Student: The target is rubredoxin from Betaproteobacteria: MSDPGKKTLGAAGSETRSEGGGIGSGTDHGILGGAGPKMECGVCWQVYDPELGDEVWQIPPGTPFAALPPHWSCPHCSAQQERFLVLTE

The starting nanobody, numbered sequentially, is: QVQLVESGGGLVQAGDSLTLSCAASGRTFGILVMGWFRQHPGKEREFVASIEVSDGDTYYADSVKGRFTISRDDVKNMVYLQMNSLKPEDTAVYYCAARWPLLIGGIPQVKNYWGQGTQVTVSS

Structure prediction before any mutation:
Amino acid sequence: MSDPGKKTLGAAGSETRSEGGGIGSGTDHGILGGAGPKMECGVCWQVYDPELGDEVWQIPPGTPFAALPPHWSCPHCSAQQERFLVLTE
Amino acid sequence: QVQLVESGGGLVQAGDSLTLSCAASGRTFGILVMGWFRQHPGKEREFVASIEVSDGDTYYADSVKGRFTISRDDVKNMVYLQMNSLKPEDTAVYYCAARWPLLIGGIPQVKNYWGQGTQVTVSS
Repeated sequence: MSDPGKKTLGAAGSETRSEGGGIGSGTDHGILGGAGPKMECGVCWQVYDPELGDEVWQIPPGTPFAALPPHWSCPHCSAQQERFLVLTE
Repeated sequence: QVQLVESGGGLVQAGDSLTLSCAASGRTFGILVMGWFRQHPGKEREFVASIEVSDGDTYYADSVKGRFTISRDDVKNMVYLQMNSLKPEDTAVYYCAARWPLLIGGIPQVKNYWGQGTQVTVSS
């Protein structure tokens, strides 16, 4: 089975400041207050909401996506973390 | 702006087949993924199936694998959900969805658009 070749998703190719520790202290008001953005599984569209955490993996509320255990995967379809997309609203 | 309109829902008996259709209009050029979700009474909306526009890769929820098939007509901007071997537990409102890319402050993000839904009722 050939790899579909979509894993790189050119649409996300602009390598933004991938410094995950880019703590915009003082000016990034949403980071600490909201625990970061919601993240959507690219495969099954399951949403990880940092304010709710994930009871399947026993992730407490308030856990940013970047702070998830390295082996965490989508609780619904097992997609790996790199398949998750930042969800606006 | 993307608008999605579902059709094809109805009342059927267990074991029957049904095809849902979704027509996309508006700024459809940038849609990355189209899919189907369903909402059972009193429950949250759940994923059913999706198809990637660029390569046609498909994904299915475990509960529908082998029974449901998603397909897309690029020319008509239509997506279909063929539902075979329907069961009473498939009774739900089915929603079409589209994933649209955004770039906000240099950060890639996605926004989802939703249709109004079409009722599927499977009697035993």

Tutor: Every structure and outcome here is a computed prediction, with nothing measured.

Student: What does p.Val33His in the binder's CDR1 do?

Tutor: It scores above the starting design and becomes the parent sequence. Histidine, like valine, rests against target Trp45. Binder Arg99 loses its packing against Gly42, but Ser50 reaches Trp45 and Glu52 gains a salt bridge to target Arg83, so the benefit may be indirect.

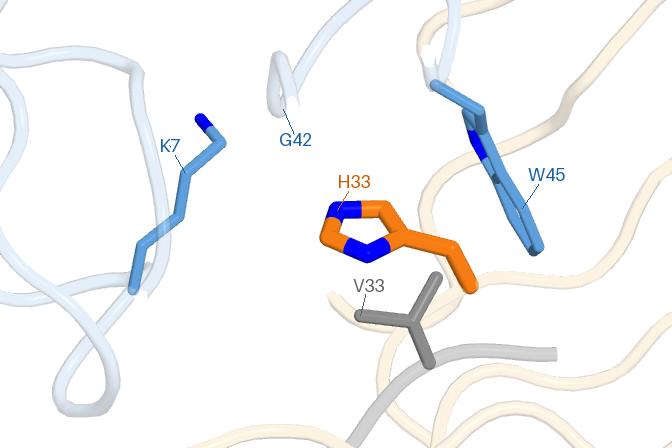
Position 33 in p.Val33His, old side chain gray and new orange, with target Gly42 and Trp45 in blue. These views use one predicted model apiece and draw its polar contacts as dashes; the text follows the consensus of the predictions, so the two can differ.

Student: What about p.Pro101Leu with p.Gln109Ser in CDR3?

Tutor: The pair scores above the parent sequence and is kept. Neither residue at 101 has a steady contact. Ser109 retains target Val86 but gives up glutamine's packing and hydrogen bond with Thr88, and the binder shifts. These contacts don't explain the gain.

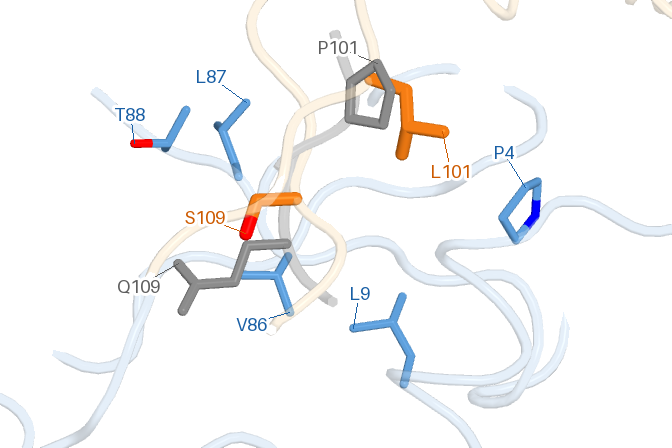
The substitutions p.Gln109Ser and p.Pro101Leu with target Val86, Leu87 and Thr88.

Student: And p.Glu52Gln and p.Tyr59Phe in CDR2, plus p.Pro108Asp in CDR3?

Tutor: That variant scores far below the parent sequence. Removing Glu52's charge and Tyr59's hydroxyl costs a salt bridge and a hydrogen bond, both to target Arg83, which plausibly matters. Phe59 still meets Val43, and position 108 only grazes Val86 either way, although the pose moves.

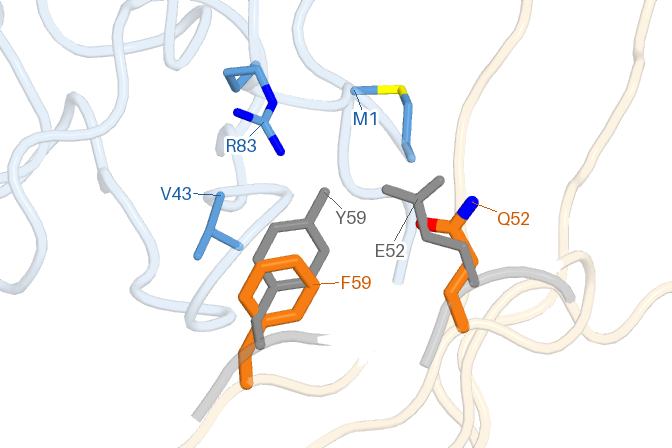
The substitutions p.Tyr59Phe and p.Glu52Gln with target Val43 and Arg83.

Student: How does p.Met34Ile in CDR1 fare with p.Asn112Arg in CDR3?

Tutor: It scores far below the parent sequence. Asn112 hydrogen-bonds to target Glu40 and lies against Trp45. Arginine makes a salt bridge to Glu40 and adds Leu87, while Ile34 loses a faint touch on Trp45. An attractive charge pair evidently doesn't guarantee improvement.

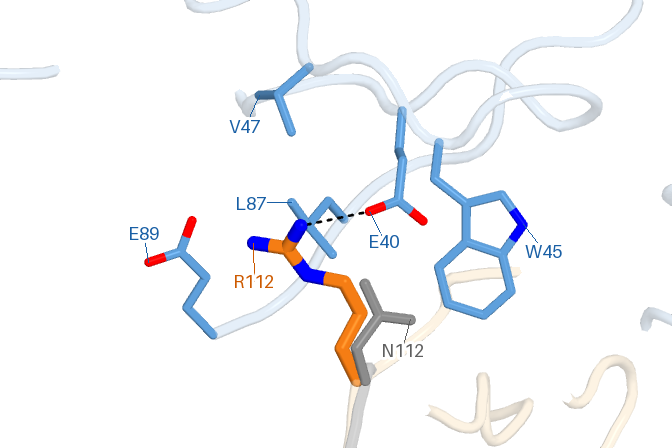
An overlay of p.Asn112Arg with target Glu40, Trp45 and Leu87.

Student: And p.Asn112Phe alone?

Tutor: It also scores far below, with no reliable placement on the target. Phenylalanine cannot make asparagine's hydrogen bond to Glu40, and its ring may be too bulky beside Trp45.

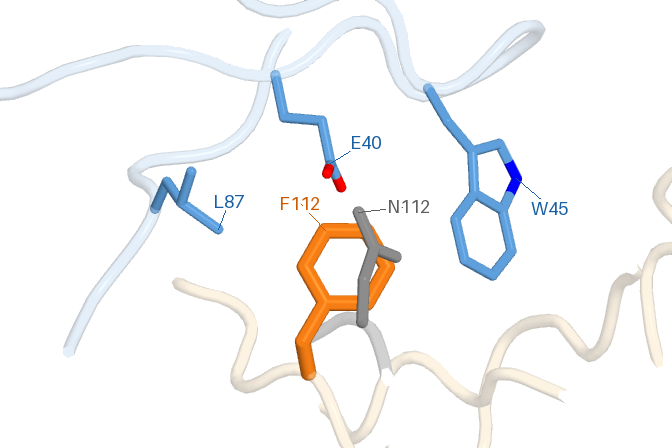
The substitution p.Asn112Phe with target Glu40, Trp45 and Leu87.

Student: What comes of p.Met34Leu with p.Ser109Glu?

Tutor: Together they score below the parent sequence. Leu34 brushes target Trp45 as methionine does, while Glu109 keeps Val86 and adds a hydrogen bond to Thr88. The binder moves, and the contacts offer no clear reason for the decline.

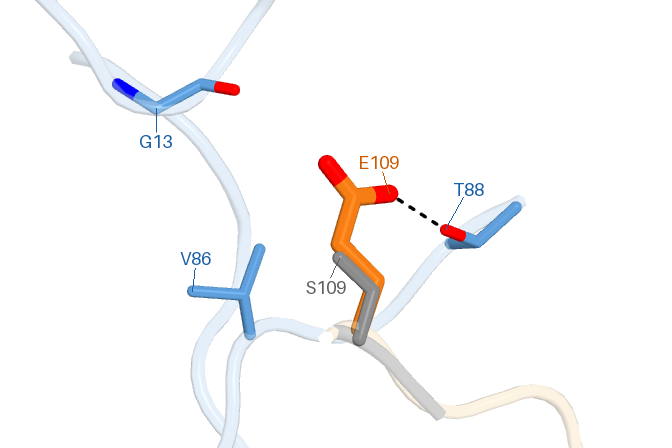
An overlay of p.Ser109Glu with target Val86 and Thr88.

Student: Suppose we combine p.His33Leu, p.Tyr59Trp, p.Pro108His and p.Ser109Trp?

Tutor: The result scores far below the parent sequence, and its docking is uncertain. Tryptophan removes the Tyr59 hydroxyl that bonds to target Arg83, and the larger residues at 108 and 109 might crowd Val86. No single substitution can be blamed.

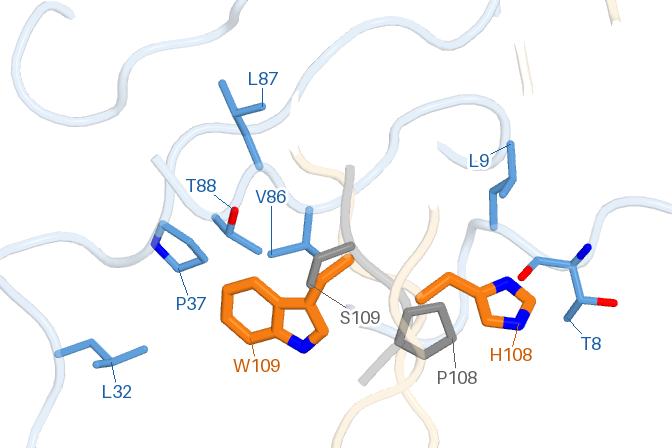
The substitutions p.Ser109Trp and p.Pro108His with target Val86, Leu87 and Thr88.

Student: How about p.Asp55Tyr in CDR2 and p.Arg99Tyr in CDR3?

Tutor: This scores far below the parent sequence. Position 55 has no steady contact either way. Tyr99 packs broadly and hydrogen-bonds to the backbone of target Glu40 and Gly42, but arginine's salt bridge to Glu40 goes. The binder shifts, gaining backbone hydrogen bonds elsewhere but separating its Phe47 from Trp45, Tyr59 from Arg83 and Leu102 from Thr88. The ring may fit only at those contacts' expense.

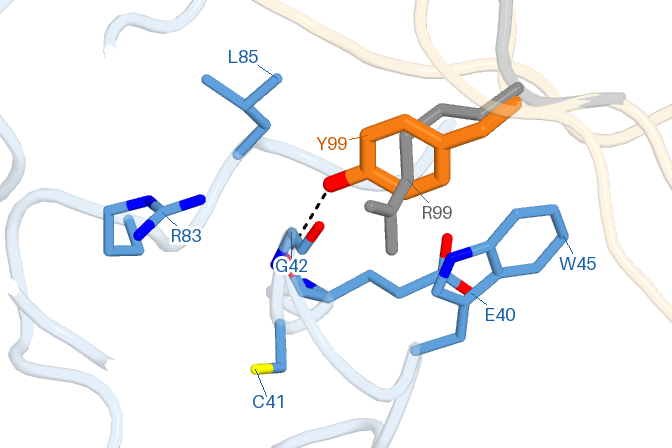
An overlay of p.Arg99Tyr with target Glu40, Cys41, Gly42, Trp45 and Leu85.

Student: And p.Leu32Asp, p.Met34Phe, p.Ser54Gln and p.Asn112Glu?

Tutor: These score far below the parent sequence. The first three, in CDR1 and CDR2, make little or no contact. Glu112 leaves target Trp45 for Leu87 and Glu40, a like charge. Binder Phe47 also loses Trp45, and Tyr59 its bond to Arg83, so the damage may extend beyond repulsion.

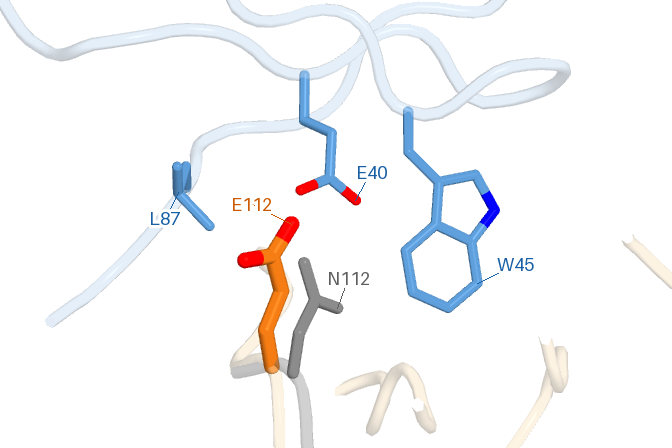
The substitution p.Asn112Glu with target Glu40, Trp45 and Leu87.

Student: What about p.Gly30Asn in CDR1, with p.Leu103Ile and p.Asn112Asp in CDR3?

Tutor: This variant scores above the parent sequence and replaces it. Positions 30 and 103 have no steady contacts before or after. Asp112 trades the hydrogen bond to target Glu40 for a nearby like charge, yet stays against Trp45. Its asparagine-like shape may make it tolerable, but the gain is unexplained.

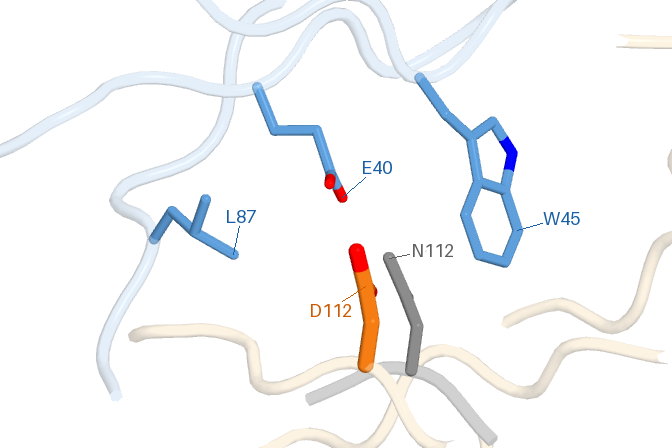
The substitution p.Asn112Asp with target Glu40, Trp45 and Leu87.

Student: How do p.Glu52Leu, p.Ala97Phe, p.Ile107Gln and p.Ser109Phe do together?

Tutor: They score far below the parent sequence, and no convincing complex emerges. Leucine cannot form Glu52's salt bridge to target Arg83, and phenylalanine may be too large where CDR3's Ala97 meets Trp45 or Ser109 meets Val86 and Thr88.

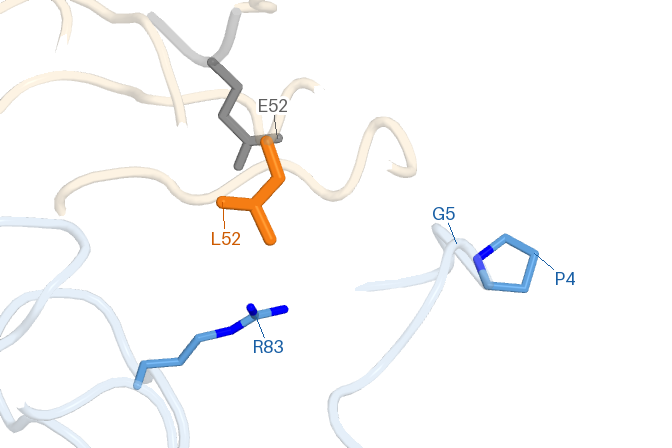
The substitution p.Glu52Leu with target Arg83.

Student: And p.Ile31Val, p.Met34Tyr, p.Arg99Met and p.Lys111Arg?

Tutor: The set scores above the parent sequence and is carried forward. In CDR1, positions 31 and 34 still make little or no contact. Met99 gives up arginine's salt bridge and backbone hydrogen bonds, and packs against target Glu40, Gly42 and Trp45. In CDR3, Arg111 settles onto Thr88 and Glu89, which lysine only skims. As the pose shifts, binder His33 packs against Trp45 and Ser50 hydrogen-bonds to it. Better packing may outweigh the lost polar bonds, though the credit can't be divided.

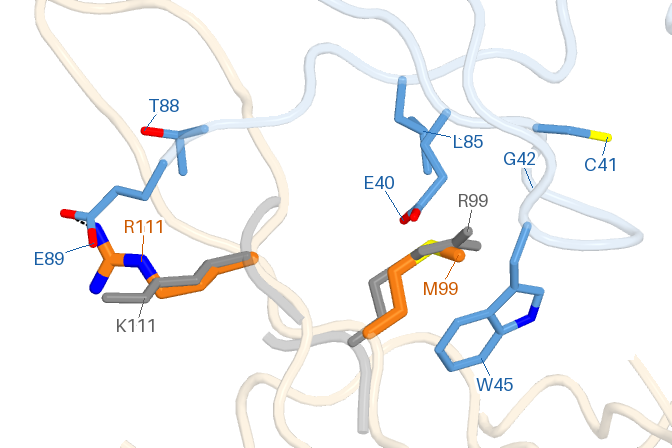
The substitutions p.Arg99Met and p.Lys111Arg with target Glu40, Gly42, Trp45, Thr88 and Glu89.

Student: What happens with p.Val110Thr and p.Asp112Thr in CDR3?

Tutor: They score far below the parent sequence. Thr112 removes the like charge near target Glu40, and Thr110 keeps valine's backbone pairing with Val86 and Thr88, but loses Leu87. In the shifted pose, binder Leu102 and Arg111 leave Thr88, and Ser50 loses its bond to Trp45. A hydroxyl may suit the patch of leucines poorly.

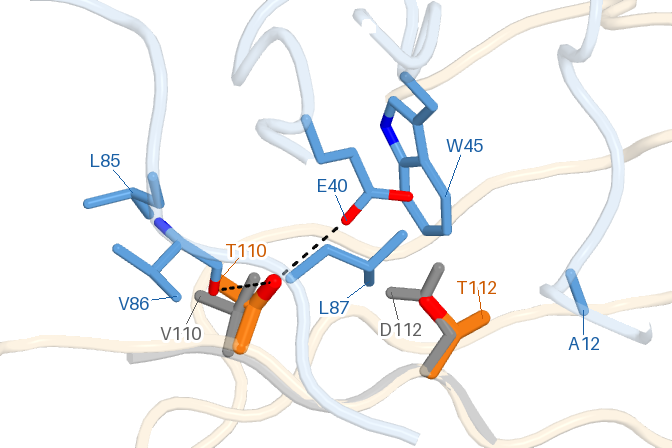
An overlay of p.Val110Thr and p.Asp112Thr with target Glu40, Trp45, Leu85 and Leu87.

Student: And p.Leu32Gly, p.Ser50Phe, p.Ala97Lys and p.Leu102Gln?

Tutor: The combination scores far below the parent sequence and has no dependable pose. Ser50, in CDR2, and Ala97 are small residues against target Trp45, so crowding is plausible. The other substitutions remove leucines that brush Leu85 and pack against Thr88.

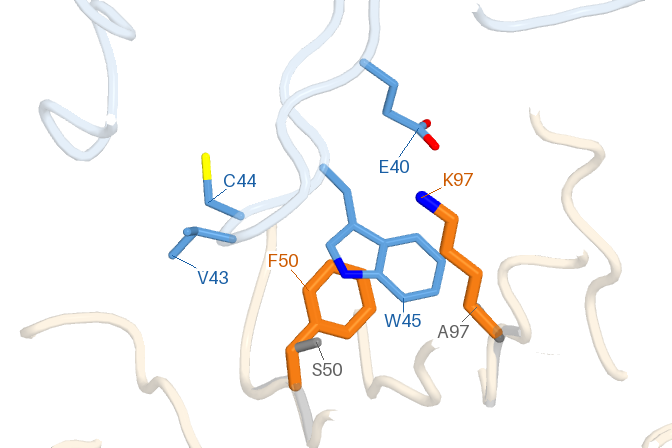
An overlay of p.Ser50Phe and p.Ala97Lys with target Val43, Cys44 and Trp45.

Student: What of p.His33Met with p.Tyr59Ser?

Tutor: That pair scores below the parent sequence. Met33 still lies against target Trp45, but Ser59 hardly reaches Val43, which tyrosine's ring covers. The binder shifts, and Ser50's hydrogen bond moves from Trp45 to the Val43 backbone. Either loss could contribute.

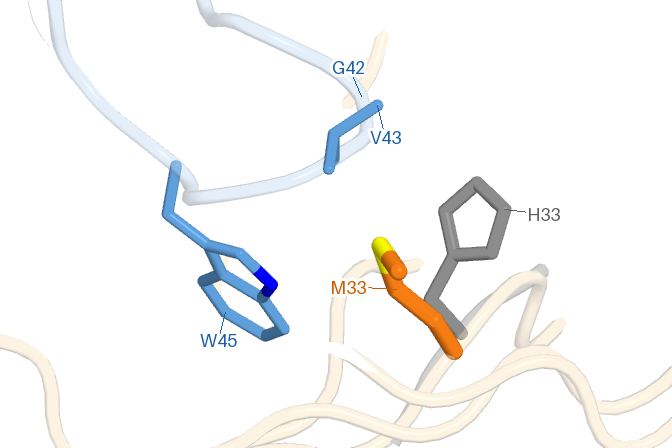
The substitution p.His33Met with target Gly42, Val43 and Trp45.

Student: How about p.Ala97Val, p.Met99Ile and p.Ser109Ile?

Tutor: With no trustworthy pose, it scores far below the parent sequence. All three new residues branch close to the backbone. They may fit less well than alanine and flexible methionine beside target Trp45, or serine beside Val86 and Thr88.

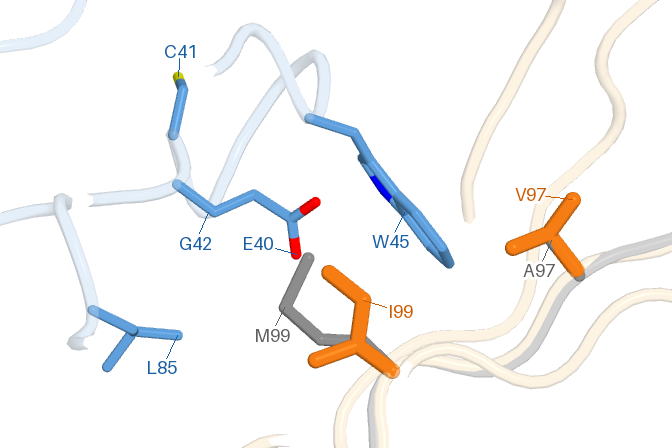
An overlay of p.Met99Ile and p.Ala97Val with target Glu40, Gly42 and Trp45.

Student: And p.Ser50Phe, p.Leu102Phe, p.Ser109Lys and p.Asp112Lys?

Tutor: This one scores far below the parent sequence, and the binder's position is unresolved. Lys112 could in principle complement target Glu40, but all four side chains grow where the originals already meet Trp45 or Thr88, and Phe50 cannot make serine's hydrogen bond.

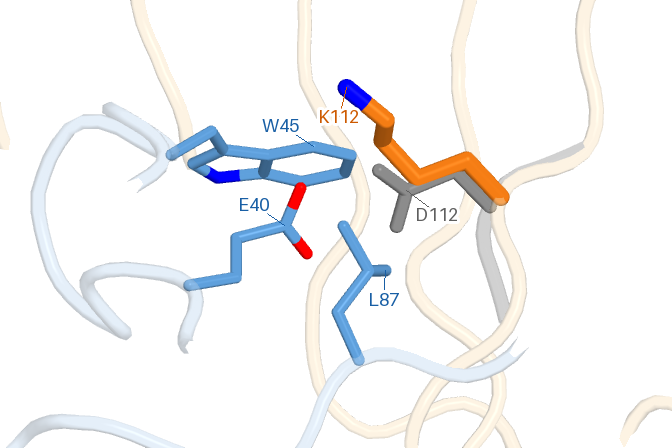
An overlay of p.Asp112Lys with target Glu40, Trp45 and Leu87.

Student: What does p.Val110Leu do?

Tutor: It scores below the parent sequence. Leucine keeps the backbone pairing and target Leu85, but exchanges Leu87 for Glu40. Binder Met99 loses Glu40, and Ser50's hydrogen bond moves from Trp45 to Val43. Since only this residue changes, shape seems to matter here as well as hydrophobicity.

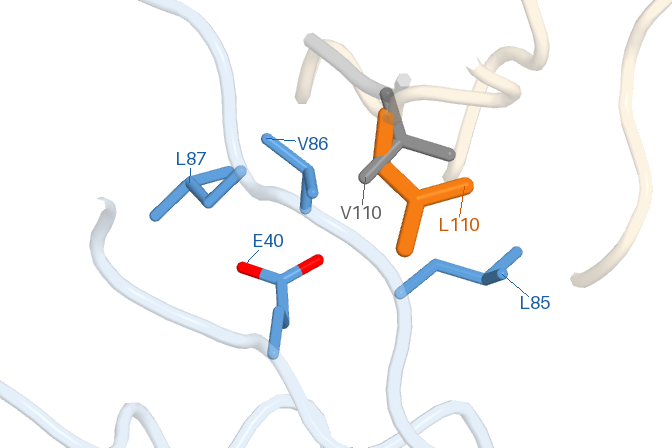
The substitution p.Val110Leu with target Glu40, Leu85, Val86 and Leu87.

Student: Which design is best overall?

Tutor: The variant that introduces Val31, Tyr34, Met99 and Arg111, while inheriting Asn30, His33, Leu101, Ile103, Ser109 and Asp112. It scores far above the starting design, with a confidently predicted interface.

Its sequence is: QVQLVESGGGLVQAGDSLTLSCAASGRTFNVLHYGWFRQHPGKEREFVASIEVSDGDTYYADSVKGRFTISRDDVKNMVYLQMNSLKPEDTAVYYCAAMWLLIIGGIPSVRDYWGQGTQVTVSS

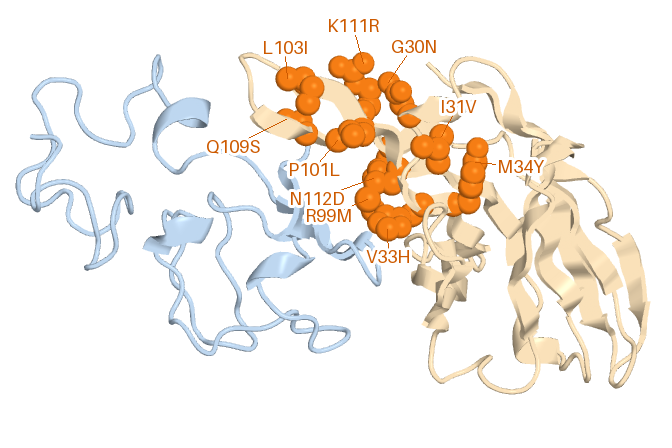
The final complex, target pale blue and binder pale orange, with side chains that differ from the start as orange spheres.

Student: What does this target want from a binder?

Tutor: The predictions favor enclosing target Trp45 with binder His33, the framework rings Phe37 and Phe47, flexible Met99, and small residues at 50, 97 and 112, with Ser50 supplying a hydrogen bond. They favor valine at 110, packed against target Leu85 and Leu87 while its backbone pairs with Val86 and Thr88. Around it, binder Leu102, Ile104, Ser109 and Arg111 cover Thr88. In CDR2, they favor an acid at 52 for target Arg83 and an aromatic ring at 59 for Val43.

They disfavor bulk at 112 and a longer side chain at 110. Enlarging 50, 97 or 109, or removing Glu52's charge, also looks risky, though that evidence comes from combined substitutions. Near target Glu40, fit appears to count for more than matching charges.